Q: What is the target?

A: A DUF4926 domain-containing protein from Flavobacteriaceae, possibly just one domain of it. The site spans several strands and adjoining loops.

Q: The target sequence is MFKLYDVVKSKKEISEDIPIDTTGTVVMVYDEFTPIAYEVEFVNNEMETINVVTVEEEDIRSDSSDL

The starting minibinder, 94 residues long, is MRRRELPNPTEEEIAEILREVAARFESDLVYHLLLGAVNAFIKLPGARGRGVTEEDGVEIEVIIEPDSLTMTLTRDSSSIEVYFDGENLYIYED

Modelled complex:
Amino acid sequence: MFKLYDVVKSKKEISEDIPIDTTGTVVMVYDEFTPIAYEVEFVNNEMETINVVTVEEEDIRSDSSDL
Amino acid sequence: MRRRELPNPTEEEIAEILREVAARFESDLVYHLLLGAVNAFIKLPGARGRGVTEEDGVEIEVIIEPDSLTMTLTRDSSSIEVYFDGENLYIYED
């Protein structure tokens, strides 16, 4: 389960502009959804926002705690 | 309180009004959050959810119910509520 401002990576292609392993930040947690949903602000390699996309917990993985 | 109504807006019209709302708070992140919430509501019929976050000093509460989306934005003395019932979009401003 992810929290606000967790840094994550996409586990699959979300859209043409958001391929697998794209970095994002959790900006909203919808904890009353079944399954739990998040809004993630995905960024490109220049740290520019691509889009904010609603994803499920299984669509993302943690990126920040292992570094 | 002021009230604006957009009857049966297209997705493009919704995005335009959300950009106007976000511009009031001078934040592109607010815009992306609001648009993401609308997209979630449209794409996940029957979903329920509540989220609260703060971006650029704006507190944003989003409530998604099967029949309605309510987004409340507050900063200092300014507040805006955006309500979408799937057919009409309403904006209430202080």
């Amino acid at each position: 389960m992810f929290k606000l401002y967790d840094v994550v990576k996409s586990k699959k292609e979300i859209s043409e502009d958001i391929p697998i392993d794209t970095t994002g930040t959790v900006v909203m947690v919808y904890d009353e959804f079944t399954p739990i949903a998040y809004e993630v602000e995905f960024v490109n390699n220049e740290m520019e926002t691509i889009n904010v996309v609603t994803v499920e917990e299984e669509d993302i993985r943690s990126d920040s705690s292992d570094l | 309180m002021r009230r604006r109504e957009l009857p049966n807006p297209t997705e493009e019209e919704i995005a335009e009004i959300l950009r106007e709302v976000a511009a009031r708070f001078e934040s592109d992140l607010v815009y992306h959050l609001l648009l993401g919430a609308v997209n979630a509501f449209i794409k996940l019929p029957g979903a329920r959810g509540r989220g609260v976050t703060e971006e650029d000093g704006v507190e944003i509460e989003v409530i998604i119910e099967p029949d309605s989306l309510t987004m409340t934005l507050t900063r200092d003395s300014s507040s805006i509520e955006v309500y979408f019932d799937g057919e009409n979009l309403y904006i209430y401003e202080d």

How are its mutations judged?

A: Every structure and binding change here is computed, with nothing measured in a lab. Each step is compared with the incumbent, the best design so far.

Q: Is the G36A variant predicted to bind more strongly?

A: Yes, and it becomes the incumbent. In the binder's second helix, Gly36 only grazes target Glu39 and Thr54, whereas alanine rests on target Val52. The methyl plausibly fills a gap and steadies the helix.

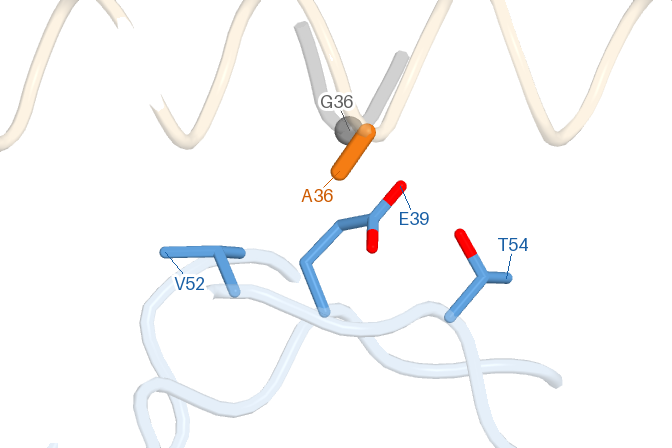
G36A, old side chain gray and new orange, with target Glu39, Val52 and Thr54 in blue. Only one of the repeated predictions is pictured each time, with dashes for its possible hydrogen bonds; the text counts only contacts that most of the models share.

Q: Could H32L/A47E/V52T boost affinity?

A: It is predicted to, so all three stay. Helix residue Leu32 keeps histidine's contact with target Val52 and adds Asn51. Loop residue Glu47 lies against target Phe33, as alanine did, and adds a hydrogen bond to the Thr34 backbone. Binder position 52 remains peripheral. No mutation can take sole credit.

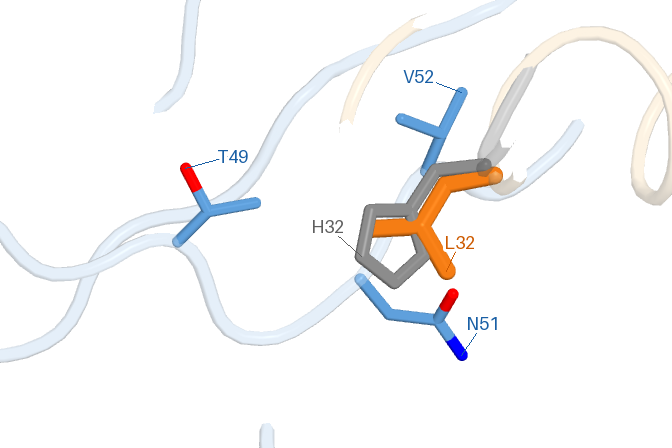
H32L with target Thr49, Asn51 and Val52.

Q: What is your best estimate for A40E/R48H/I64Y?

A: Much weaker predicted binding, with no reliable docking. The incumbent's helix residue Ala40 meets target Thr54, its strand residue Ile64 meets Tyr30 and Phe33, and its loop residue Arg48 skims Glu32. Added charge or bulk may fit poorly here.

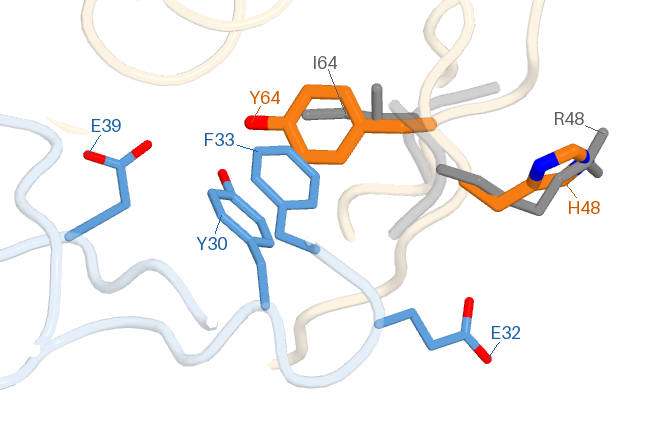
I64Y and R48H laid onto the earlier pose, with target Tyr30, Glu32, Phe33 and Glu39.

Q: Where does K43M/E47N land relative to the incumbent?

A: Above it in the predictions, so it takes over. The contacts don't explain why: binder Asn47 repeats glutamate's interactions, and helix position 43 has no lasting target contact either way.

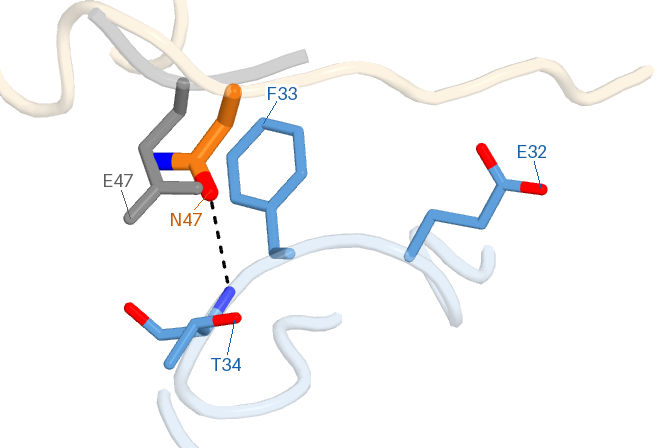
E47N with target Glu32, Phe33 and Thr34.

Q: Is L33G/A37I/R50K expected to bind more tightly?

A: No, far more weakly, and the model cannot place it with confidence. Glycine removes binder Leu33's packing against target Glu39 and may loosen the helix, while Ile37 could crowd target Tyr30. Strand position 50 was only a marginal contact.

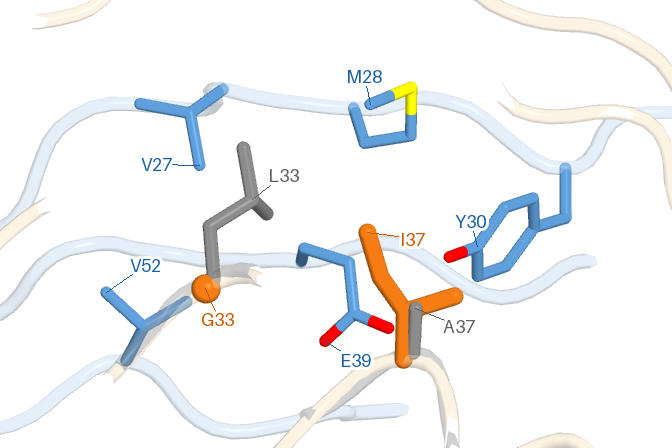
L33G and A37I laid onto the earlier pose, with target Val27, Met28, Tyr30, Glu39 and Val52.

Q: Could R48E/F84Y improve binding?

A: No, it is predicted to reduce binding sharply, leaving no dependable pose. Reversing binder Arg48's charge beside target Glu32 could cause repulsion. Strand residue Phe84 lies off the interface, though replacing it might affect the fold.

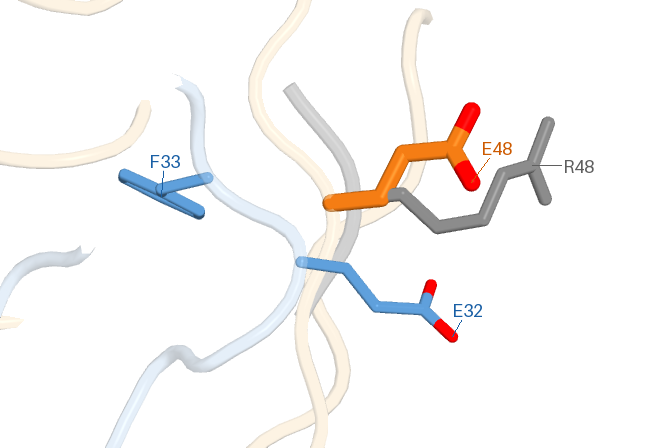
R48E laid onto the earlier pose, with target Glu32 and Phe33.

Q: Does I17A strengthen, weaken or preserve binding?

A: Preserves it, by this estimate, and the incumbent stays. Neither side chain, in the binder's first helix, steadily touches the target.

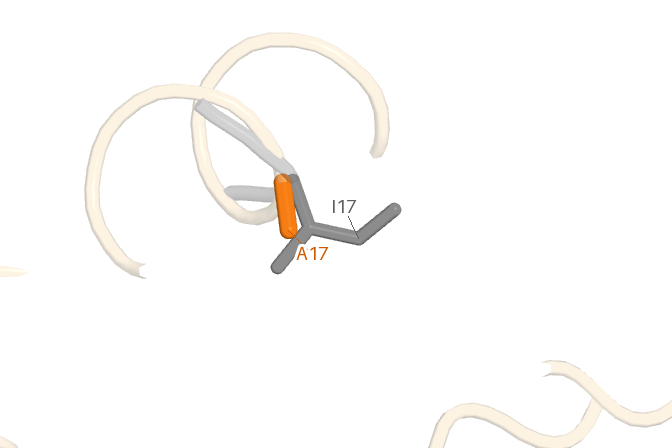
I17A, with no target residue close enough to draw.

Q: Where does L44F/N47E/G49A/E55L land?

A: Ahead in predicted binding, and all four carry forward. On the binder's second strand, Ala49 packs against target Tyr30 and Phe33, where glycine merely brushed Phe33. Leu55 replaces a glutamate close to target Glu41 and settles on Val27, probably relieving repulsion. Loop residues 44 and 47 keep their partners.

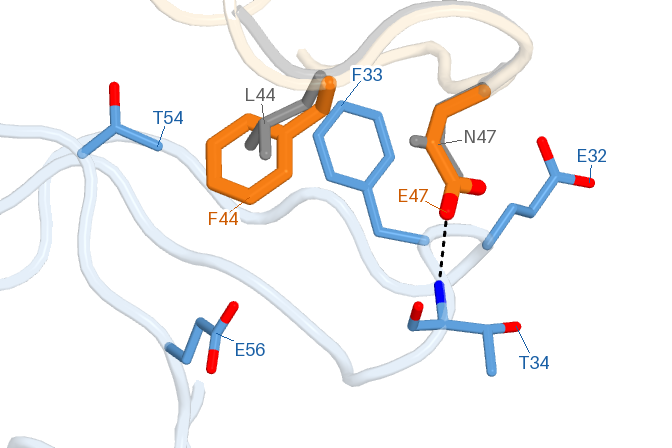
N47E and L44F with target Glu32, Phe33, Thr34, Thr54 and Glu56.

Q: Is A49M predicted to bind more strongly?

A: No, more weakly, so alanine stays. Methionine keeps target Tyr30, but binder residues 44, 47 and 49 all lose Phe33, and the bond to Thr34 goes. Despite a new backbone bond to target Asp31, the longer side chain seems to displace the binder's loop.

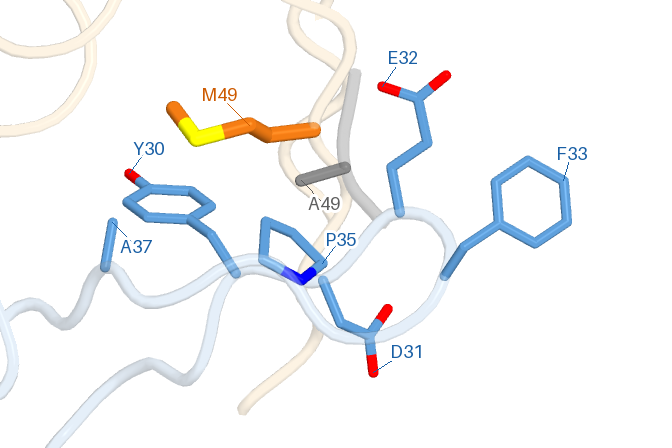
A49M with target Tyr30, Asp31, Glu32, Phe33, Pro35 and Ala37.

Q: Could L29F/R50A/L55I/I64Q raise affinity?

A: No, predicted affinity falls greatly, and the binder docks differently. Helix position 29 trades target Glu41 for Val7, position 55 leaves Val27, and position 64 leaves Tyr30 and Phe33. Ala50 only grazes target Leu4. Polar glutamine may suit the aromatic patch poorly, but the effects cannot be separated.

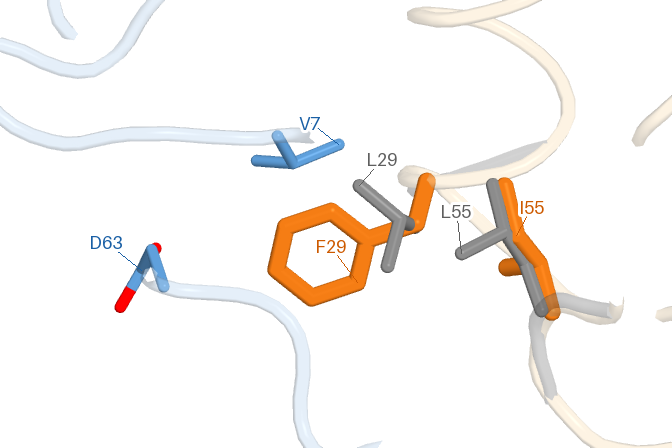
L29F and L55I, the old binder laid onto the new pose, with target Val7 and Asp63.

Q: What is your estimate for F44W/G51A?

A: Stronger predicted binding, making a new incumbent. Binder Trp44 keeps phenylalanine's contact with target Phe33, reaches Thr54 and Glu56, and hydrogen bonds to Glu56, presumably through its ring NH. On the second strand, Ala51 fits against target Met28 and Tyr30, where glycine hardly made contact. Both may contribute.

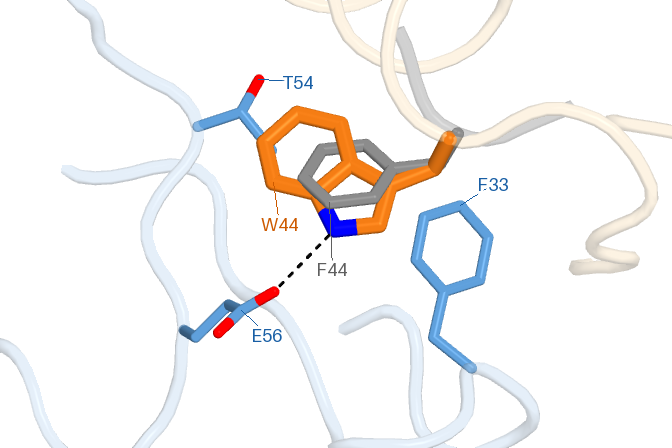
F44W with target Phe33, Thr54 and Glu56.

Q: How does A49L compare with the incumbent?

A: It is predicted to fall below it. Leucine adds target Glu32 to alanine's contacts, but binder Trp44 loses its bond to Glu56 and binder Ile64 leaves Tyr30. As with methionine, bulk here appears to unsettle neighbors.

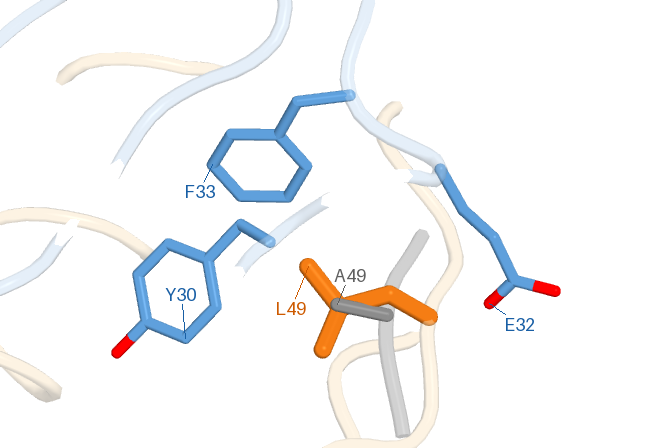
A49L with target Tyr30, Glu32 and Phe33.

Q: Is W44E expected to bind more strongly?

A: No, far more weakly, with no trustworthy placement. It removes the ring that covers target Phe33 and Thr54, and would probably put a negative charge beside Glu56.

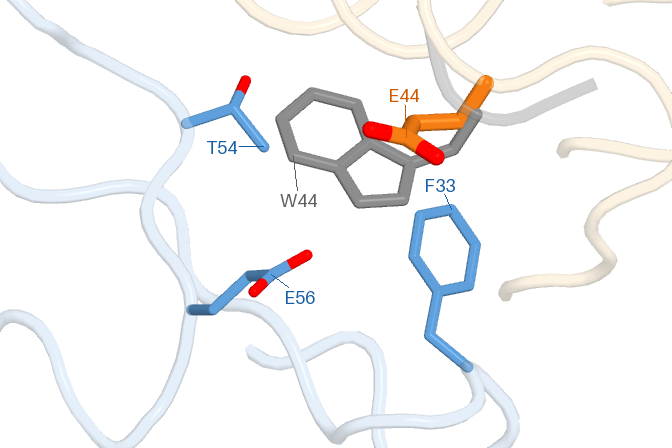
W44E laid onto the earlier pose, with target Phe33, Thr54 and Glu56.

Q: Could L29M/L32F/R48M boost binding?

A: No, computed binding weakens, so the incumbent holds. Binder Met29 and Phe32 keep their old partners and both add target Thr49, while Met48 stays peripheral. These contacts don't explain the drop, though losing arginine's charge near target Glu32 might matter.

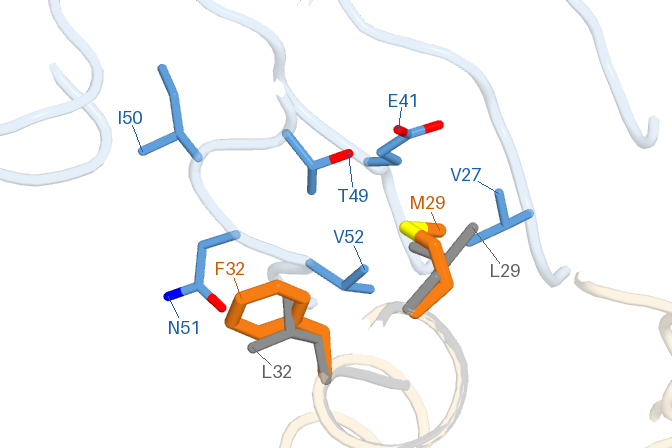
L32F and L29M with target Val27, Glu41, Thr49, Ile50, Asn51 and Val52.

Q: Does L33W/A40Q/R48M/R50F strengthen, weaken or preserve binding?

A: Weakens it greatly, by this estimate, and the pose changes. Binder position 33 leaves target Met28 and Glu39, position 40 leaves Tyr30 and Thr54, and both land on Tyr5. Positions 48 and 50 lose their faint contacts. The enlarged helix face may no longer fit its original seat.

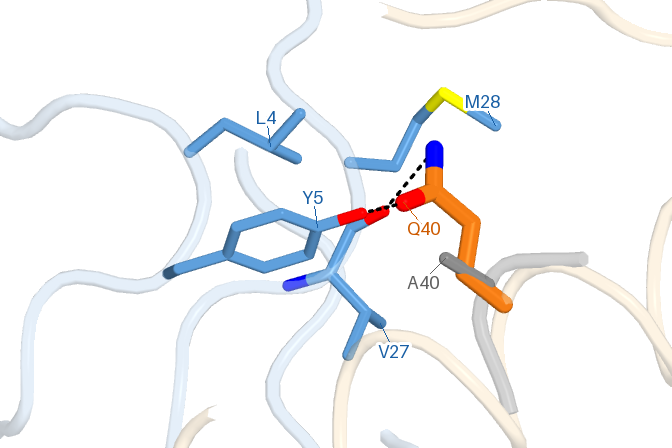
A40Q, the old binder laid onto the new pose, with target Leu4, Tyr5, Val27 and Met28.

Q: Where does A36V/E47Q land?

A: Below the incumbent, as modelled. Binder Gln47 retains glutamate's contacts. Val36 adds target Glu39 and Val53 but loses alanine's backbone bond to Thr54, while binder Ala40 leaves Thr54 and Trp44 leaves Glu56. Branched valine may push the helix outward.

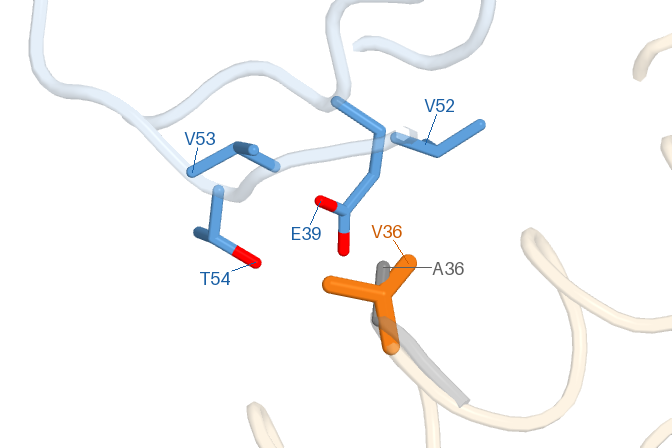
A36V with target Glu39, Val52, Val53 and Thr54.

Q: Which design is best overall?

A: The incumbent from the F44W/G51A step, predicted to bind far better than the start, with a confidently modelled interface: MRRRELPNPTEEEIAEILREVAARFESDLVYLLLLAAVNAFIMWPGERARATTELDGVEIEVIIEPDSLTMTLTRDSSSIEVYFDGENLYIYED

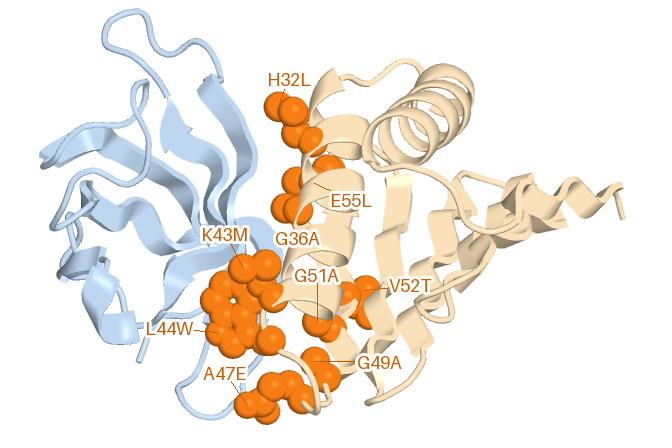
The final complex, target pale blue and binder pale orange, with side chains that differ from the start as orange spheres.

Q: What does this target want from a binder?

A: The predictions favor close nonpolar packing around target Met28, Tyr30 and Phe33, supplied by binder Leu33, Val62, Ile64 and alanines at 40, 49 and 51. They favor alanine at 36, tryptophan at 44 to bridge target Phe33 and Glu56, and leucines at 29, 32 and 55. Hydrogen bonds come from binder Glu47 to target Thr34, and from binder Thr53 and Glu54 to target Tyr5.

They disfavor bulk at binder position 49 and glutamate at 44. Less certainly, since these mutations come in groups, they disfavor enlarging 36 or 40 beyond alanine, replacing Leu33, Arg48 or Ile64, and placing acidic side chains beside the target's glutamates.